# Design review: an antibody Fv against mRNA interferase RelE/StbE

The target, mRNA interferase RelE/StbE, whose residues carry no prefix: MFQVDFTAAAETDLARPDKPIAQRVLKKLRWLAENFDLITPETLTGPWTNLLKLRVGDYRVLYSCDQDKQRIVVLFVRHRREVYK

The starting Fv, with its heavy (H:) and light (L:) chains each numbered sequentially: VH: EVQLVESGGGLVQPGGSLRLSCAASGFYFIYNEMNWVRQAPGKGLEWVGEIRSKSFDYTTHYAESVKGRFTISRDDSKNSLYLQMNSLKTEDTAVYYCARPPDSQDDGDDDDDYSGPWGQGTTVTVSS VL: DIVMTQTPLSLSVTPGQPASISCKSSQSVIDKLEDNLLNWVLQKPGQSPQRLIYEATNRDSGVPDRFSGSGSGTDFTLKISRVEAEDVGVYYCMQYLELITFGQGTKLEIK

Folding the sequences together gives this model.
Amino acid sequence: MFQVDFTAAAETDLARPDKPIAQRVLKKLRWLAENFDLITPETLTGPWTNLLKLRVGDYRVLYSCDQDKQRIVVLFVRHRREVYK
Amino acid sequence: EVQLVESGGGLVQPGGSLRLSCAASGFYFIYNEMNWVRQAPGKGLEWVGEIRSKSFDYTTHYAESVKGRFTISRDDSKNSLYLQMNSLKTEDTAVYYCARPPDSQDDGDDDDDYSGPWGQGTTVTVSS
Amino acid sequence: DIVMTQTPLSLSVTPGQPASISCKSSQSVIDKLEDNLLNWVLQKPGQSPQRLIYEATNRDSGVPDRFSGSGSGTDFTLKISRVEAEDVGVYYCMQYLELITFGQGTKLEIK
């Protein structure tokens, strides 16, 4: 099972007043951590090279993964319409 | 399991008003943007407008054809979406659907994966 | 507004034969996370619309694998490898990068 850590930016994103979406994101991240070996993660290119993308409804979770350390680091949690500010 | 039920349609004269409702269940309505879409008889689908969730201050956007005449609102405590239609025109005659976000999906739980079903629609007829 | 143009507007297909529907947008529908924000929607006779394909290529649950979506940016295609009687209806593409706009629809009939 992968460990999930959050950057300060990701913590700020999850502290927004929409608590139901934060709970839904955390549930999906737990699922991701438990099942990471069974999935093909969505990779990004360009300025987001080496980052991975997880969909949670209308939100996107950008994360990195270190498979050797079995660690997932969540960088951002943003609404798809609000990504890039 | 996801359900959207529109109501409030009927016959109204040009210049009249009508209020449509959409009752939602089976998903977390409170954090979803919601949409109204209509279909005139024998015609294609036309987006009417949206209302965003509380996290985005319930911001609304409208198609140009209805701007200034239609108002979208929601009541998150009742899982309900509304469309107030004023100054109705004959070209507003259509079946009106409420809809979840276009990329909705259920969060990988094993329930039926209904990602944005449309409601059954409610018919508005604007005629003299 | 992003204009969505479908071709053809009408198809008549012998059962078991393939069908192909084109959708072109007036500008790219790729978002900043490299997703094509384009869906394919089917409205069967007398029914509400239903989503078939989301983000250009992903089949919804319960959609037969004879349906496939392809394309990126401004040019998209829905293919049905082998048309069946239950496939009749009107097919719409729709973009949701900038609000929502639909194509004109393509009516599929069996002949």

All structures and changes in binding described here were predicted by computation, and none was checked by experiment.

## Step 1: L:Lys32Met and L:Glu34Gly

The CDR-L1 pair L:Lys32Met and L:Glu34Gly ranked worse than the starting design and was dropped. L:Lys32 had rested against Tyr84 with a backbone hydrogen bond, while L:Glu34 had hydrogen-bonded to the side chain and backbone of Thr45. The variant could not be placed reliably on the target. Glycine may have cost the Thr45 contacts and loosened the loop, but neither mutation was tested alone.

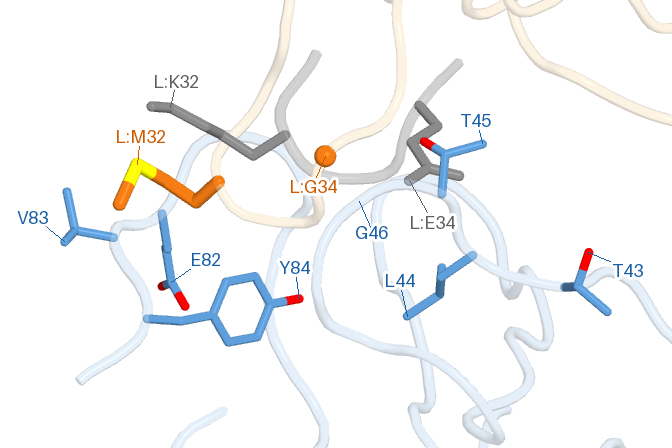
L:Lys32Met and L:Glu34Gly with Thr45 and Tyr84, showing old side chains in gray, new ones in orange and target residues in blue. Each close-up shows one of several predicted models, with close polar atoms joined by dashes; some don't hold up in repeat predictions, and the text doesn't count them.

## Step 2: H:Asn32His

H:Asn32His, in CDR-H1, left the ranking about where it was. Asparagine and histidine both only grazed Asp58, so there was probably little to gain or lose directly. Elsewhere, H:Gln105 came to lie against Arg55, without evident benefit. The starting design remained the running best.

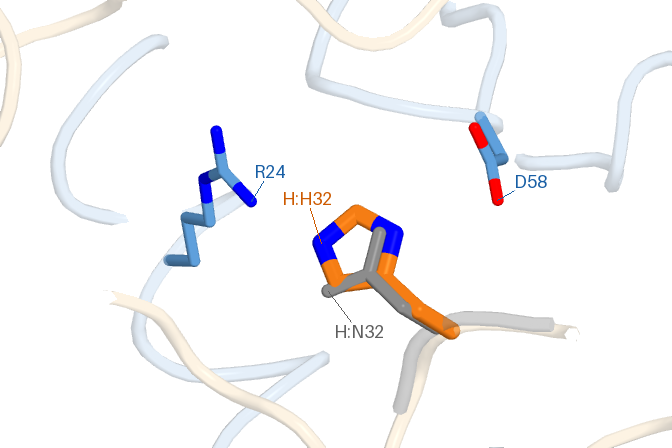
H:Asn32His with the target's Arg24 and Asp58.

## Step 3: H:Tyr31Ser

With H:Tyr31Ser, the design came out ahead in the prediction and became the running best. The CDR-H1 tyrosine had covered Asp18, Pro20 and Ile21, whereas serine reached only Ile21. Across the interface, L:Leu37 met Arg80 and L:Tyr96 gained a backbone hydrogen bond to it, although H:Asp103 lost its salt bridge to Arg60 and L:Leu33 its packing against Lys53. Removing the ring may have let the Fv settle differently, since the local contacts alone did not explain the gain.

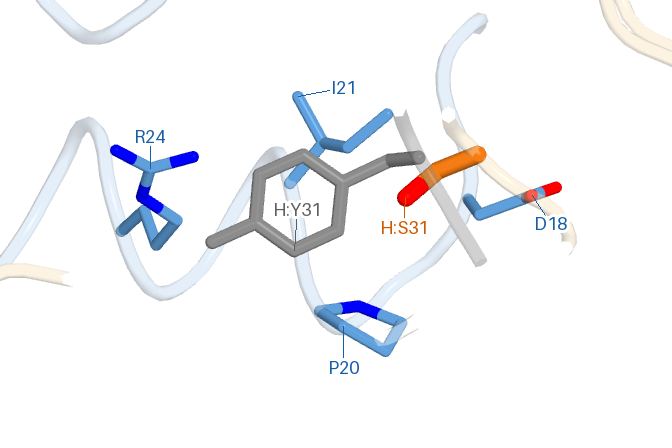
H:Tyr31Ser with Asp18, Pro20 and Ile21.

## Step 4: H:Ser55Asp and H:Phe56Ile

Combining H:Ser55Asp and H:Phe56Ile in CDR-H2 was expected to reduce affinity, and neither was kept. H:Ser55 had been at the edge of contact with Asp18, and H:Phe56 had lain against His79 and Glu82. No dependable model of the new complex emerged. A carboxylate near Asp18 could be repelled, and isoleucine lacks the flat face of phenylalanine, so either mutation might have been responsible.

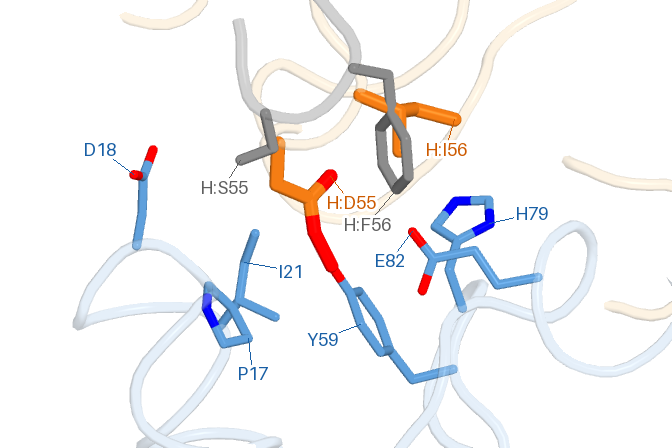
H:Ser55Asp and H:Phe56Ile with Asp18, His79 and Glu82.

## Step 5: H:Phe56Leu

On its own, H:Phe56Leu ranked worse than the running best and was set aside. Leucine still reached His79 and Glu82, but the Fv shifted on the target. The salt bridge from H:Arg52 to Glu82 and the backbone hydrogen bond from L:Leu33 to Lys53 disappeared, and new contacts, including a salt bridge from H:Glu33 to Arg80, apparently did not compensate. The aromatic ring probably helped set the binding orientation in a way that an aliphatic side chain could not.

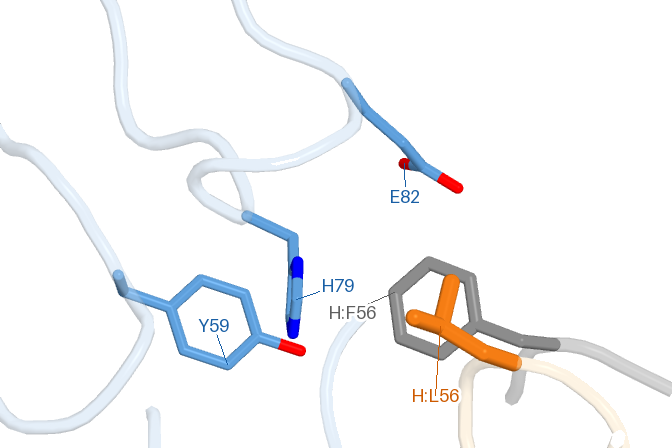
H:Phe56Leu with Tyr59, His79 and Glu82.

## Step 6: H:Glu33Val and H:Asp109Leu

The variant carrying H:Glu33Val and H:Asp109Leu came out far behind in the prediction and was discarded. H:Glu33, in CDR-H1, had formed a salt bridge with Arg81 despite lying near the like-charged Asp58. H:Asp109, in CDR-H3, had made no consistent contact. Losing the Arg81 pairing was the likelier cause, but the variant's placement was uncertain, and both mutations removed negative charge from a binder facing a basic surface.

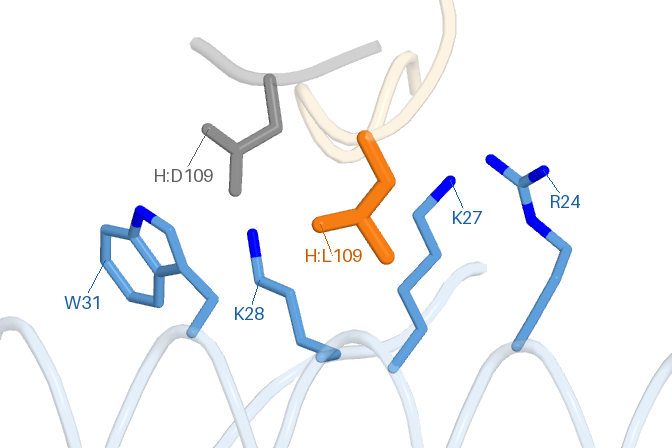
H:Asp109Leu with Arg24, Lys27, Lys28 and Trp31.

## Step 7: L:Tyr96His

L:Tyr96His made no clear difference to the ranking, so tyrosine stayed. This CDR-L3 residue had leaned on Arg80 and made a backbone hydrogen bond to it. Histidine only brushed that arginine, and the packing of L:Leu37 against Arg80 and of L:Glu34 against Leu44 also lapsed. These contacts therefore seemed to contribute little.

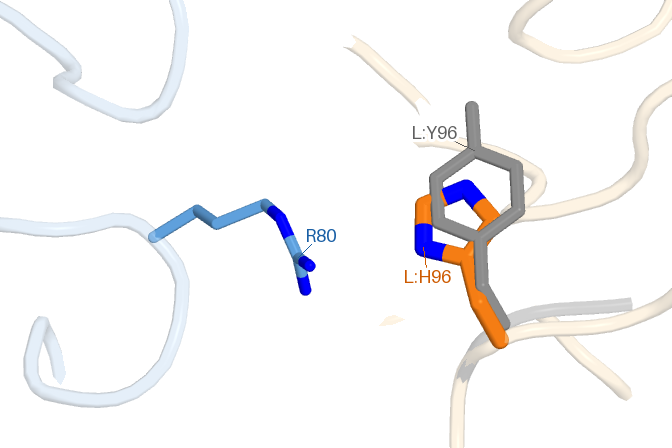
L:Tyr96His with the target's Arg80.

## Step 8: H:Glu50Arg and H:Phe56Ser

Together, H:Glu50Arg and H:Phe56Ser ranked far worse, leaving the running best unchanged. In CDR-H2, H:Glu50 had formed a salt bridge with Arg81, so arginine there would replace attraction with repulsion. Serine also removed the ring that had rested on His79 and Glu82. Both were plausible liabilities, but their shares could not be separated, and the modelling gave no trustworthy arrangement of the complex.

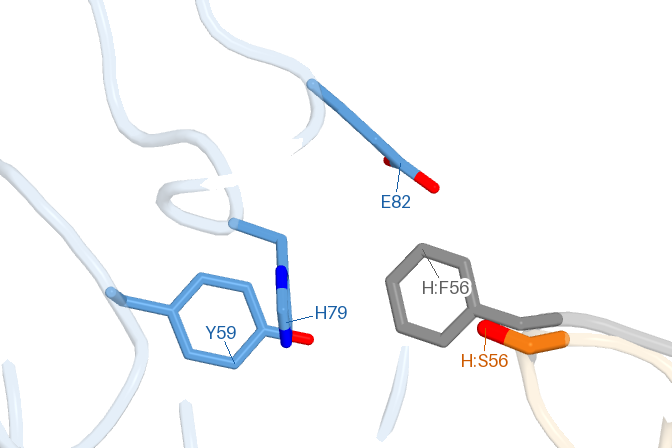
H:Phe56Ser with Tyr59, His79 and Glu82.

## Step 9: H:Asp103Asn

Predicted affinity was essentially unchanged by H:Asp103Asn, which was not adopted. The CDR-H3 aspartate had made a salt bridge with Arg80 while sitting against the negatively charged Asp58. Neutral asparagine gave up the bridge and hydrogen-bonded to Asp58 instead. The lost attraction and the relieved repulsion may have roughly cancelled.

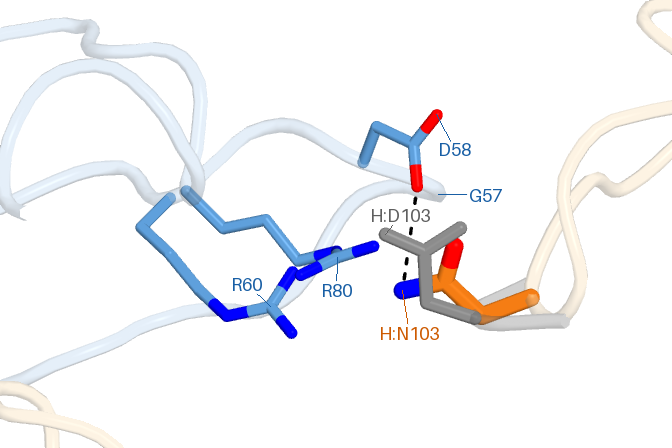
H:Asp103Asn with Asp58, Arg60 and Arg80.

## Step 10: H:Ser31Val

H:Ser31Val was expected to reduce affinity sharply, and serine was retained. Serine had sat against Ile21, on a target helix, but the valine variant yielded no reliable structure for comparison. Valine replaces a small polar side chain with a branched nonpolar one, which might seem suited to an isoleucine neighbor. The known contacts did not account for so large a drop.

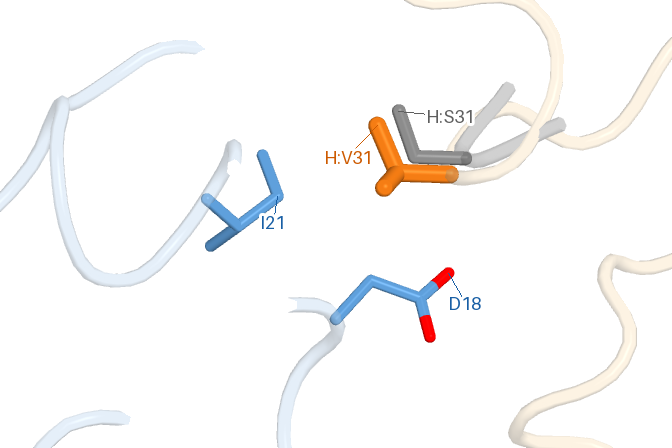
H:Ser31Val with Asp18 and Ile21.

## Step 11: H:Asn32His and H:Gln105Pro

Pairing H:Asn32His with H:Gln105Pro gave a design that ranked better, and both mutations entered the running best. H:32 had no lasting contact before or after. In CDR-H3, H:Gln105 had skimmed Arg55, Val56 and Gly57, and proline skimmed only Arg55. The larger change was next door, where H:Asp106 gained a salt bridge to Arg24 and settled against Lys28 and Val56.

Proline restricts the backbone and may have held the loop in a shape that presented this aspartate. The neutral result for H:Asn32His in step 2 fitted that reading, but it came from a different background, and the proline was never tested alone.

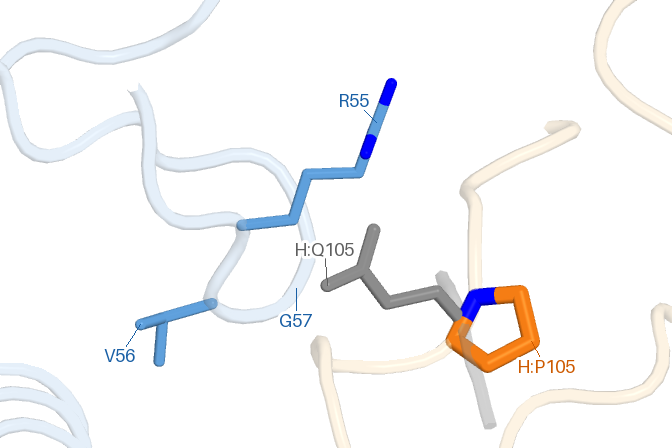
H:Gln105Pro with Arg55, Val56 and Gly57.

## Step 12: H:Tyr28Leu

H:Tyr28Leu came out level with the running best and was not carried forward. Both side chains lay against Pro20 from CDR-H1. That contact apparently needed only some nonpolar surface, with no particular role for the ring or its hydroxyl.

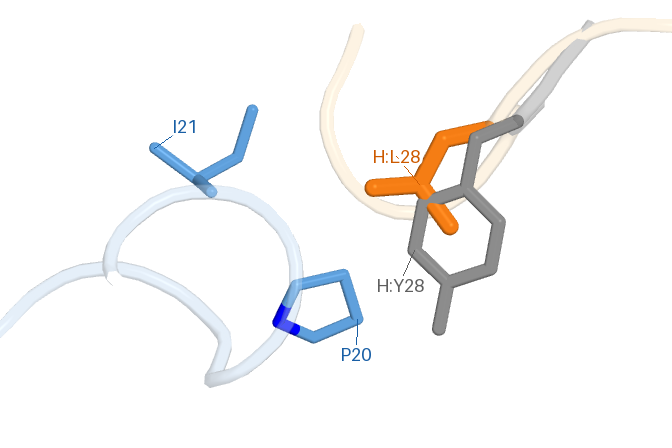
H:Tyr28Leu with Pro20 and Ile21.

## Step 13: H:Ser31Ile

The ranking held about steady with H:Ser31Ile, so serine stayed. By now serine hydrogen-bonded to Asp18 as well as touching Ile21. Isoleucine exchanged that bond for contact with Pro20, and H:Glu33 gained a salt bridge to Arg80, perhaps an even trade. Because isoleucine is branched like valine and larger, neither bulk nor branching alone could explain step 10, although the background had also changed since then.

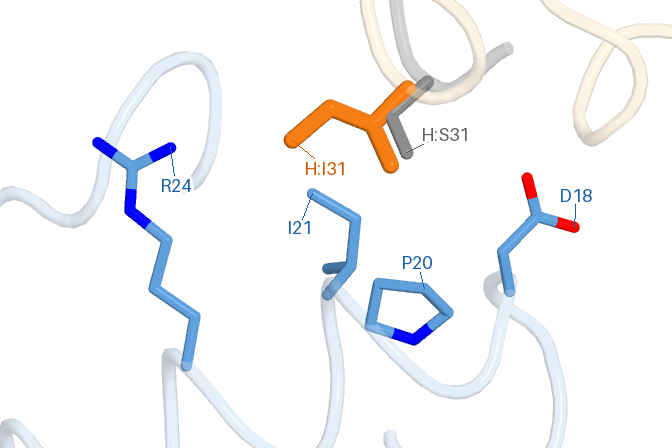
H:Ser31Ile with Asp18, Pro20 and Ile21.

## Step 14: L:Leu37Gln

L:Leu37Gln, in CDR-L1, ranked about the same as the running best and was left out. Leucine had made only glancing contact with Arg80, whereas glutamine hydrogen-bonded to it. Polar groups must shed water to pair up, which may be why the new bond brought no net advantage.

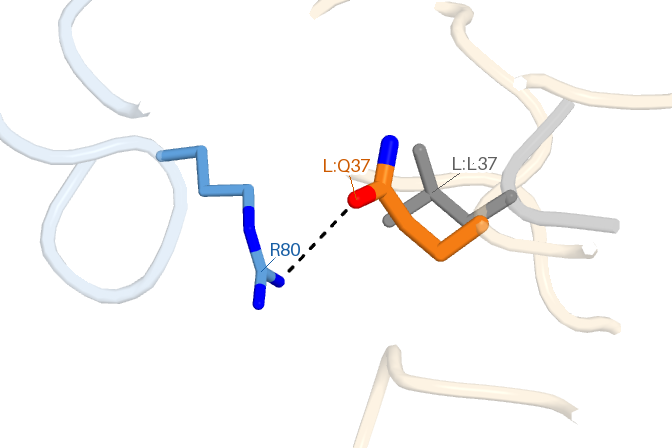
L:Leu37Gln with the target's Arg80.

## Step 15: H:Tyr28Thr and H:Asp107Pro

H:Tyr28Thr with H:Asp107Pro came out neither ahead nor behind in the prediction, and the running best stood. Threonine preserved the contact with Pro20. In CDR-H3, H:Asp107 had lain along Leu54 and Arg55, holding the latter through hydrogen bonds and a salt bridge, but had also been close to the like-charged Glu42. Proline lost these interactions, kept a backbone hydrogen bond to Lys28 and met Trp31. Less repulsion and new nonpolar contact may have offset the losses, though the mutations were not tested separately.

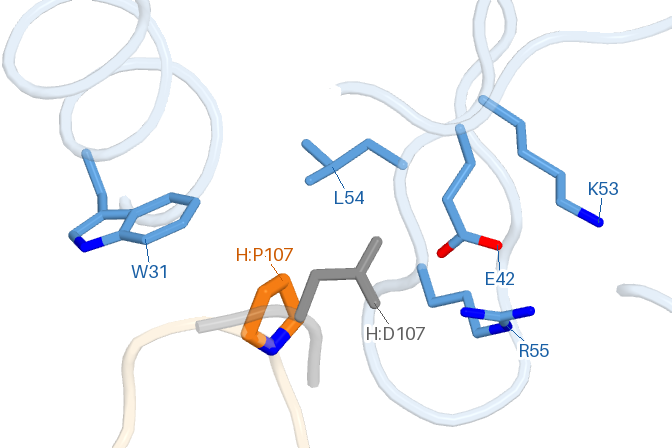
H:Asp107Pro with Trp31, Glu42, Leu54 and Arg55.

## Step 16: H:Pro101Leu

H:Pro101Leu was expected to enhance affinity greatly and was kept. The CDR-H3 proline had only just reached Asp58, and leucine made no persistent target contact. Elsewhere, H:Ser104 gained a backbone hydrogen bond to Asp58, H:Glu33 a salt bridge to Arg80, and L:Leu33 contact with Trp48. The effect was probably indirect, perhaps through freeing the base of the loop. The last two contacts had also appeared in neutral variants, so they were unlikely to explain the size of the gain.

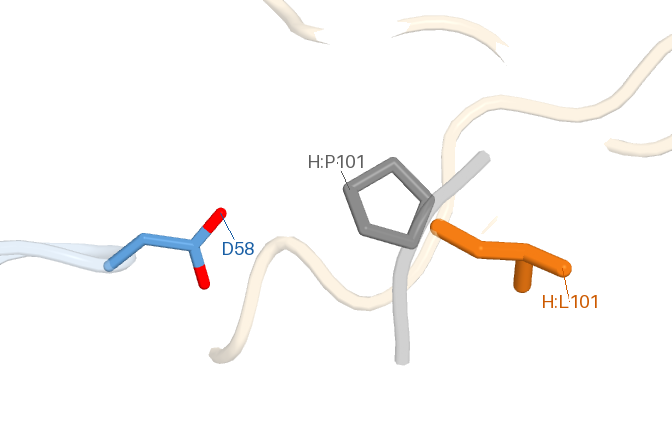
H:Pro101Leu with the target's Asp58.

## The final design and what the target wants

The best design overall carried H:Tyr31Ser, H:Asn32His, H:Pro101Leu and H:Gln105Pro. It ranked far better than the start, and its interface was modelled with confidence.

Its sequences: VH: EVQLVESGGGLVQPGGSLRLSCAASGFYFISHEMNWVRQAPGKGLEWVGEIRSKSFDYTTHYAESVKGRFTISRDDSKNSLYLQMNSLKTEDTAVYYCARLPDSPDDGDDDDDYSGPWGQGTTVTVSS VL: DIVMTQTPLSLSVTPGQPASISCKSSQSVIDKLEDNLLNWVLQKPGQSPQRLIYEATNRDSGVPDRFSGSGSGTDFTLKISRVEAEDVGVYYCMQYLELITFGQGTKLEIK

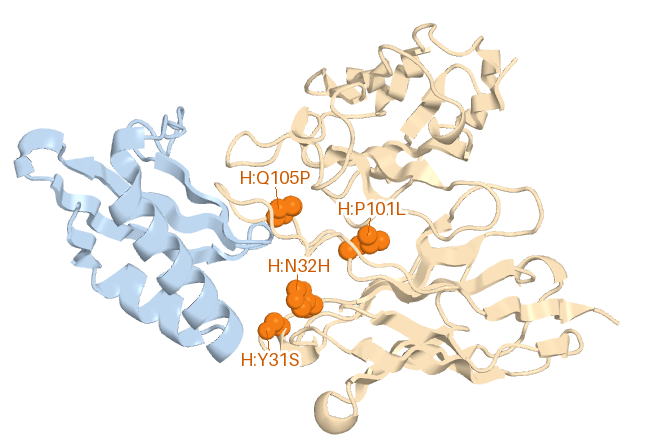
The whole final complex, with the target in pale blue, the binder in pale orange and side chains that differ from the start as orange spheres.

The predictions favored an acidic binder for this largely basic site. In the final model, H:Glu33 and H:Glu50 engaged Arg81, with H:Glu33 also reaching Arg80. H:Asp106, H:Asp107 and H:Asp109 paired with Arg24, Arg55 and Lys28, respectively. L:Asp35 and L:Glu55, never varied, met Arg55 and Arg60.

Around these charges, the predictions favored an aromatic ring at H:56 against His79 and Glu82. The model also placed the nonpolar L:Leu33 among Trp48, Leu62 and Val83, L:Lys32 against Tyr84, and the hydrogen-bonding L:Glu34 at Thr45. Serine suited H:31, where isoleucine was tolerated. CDR-H3 shape appeared important: leucine was preferred at H:101, as was proline at H:105 alongside H:His32, though all made little or no contact. H:28, H:103, H:107, L:37 and L:96 accepted the replacements tried without benefit.

The predictions argued against tyrosine or valine at H:31 and against losing the ring at H:56. On the evidence of paired mutations only, they also disfavored removing or reversing the charges facing Arg81, adding an acid at H:55 near Asp18, and stripping the CDR-L1 side chains that met Thr45 and Tyr84.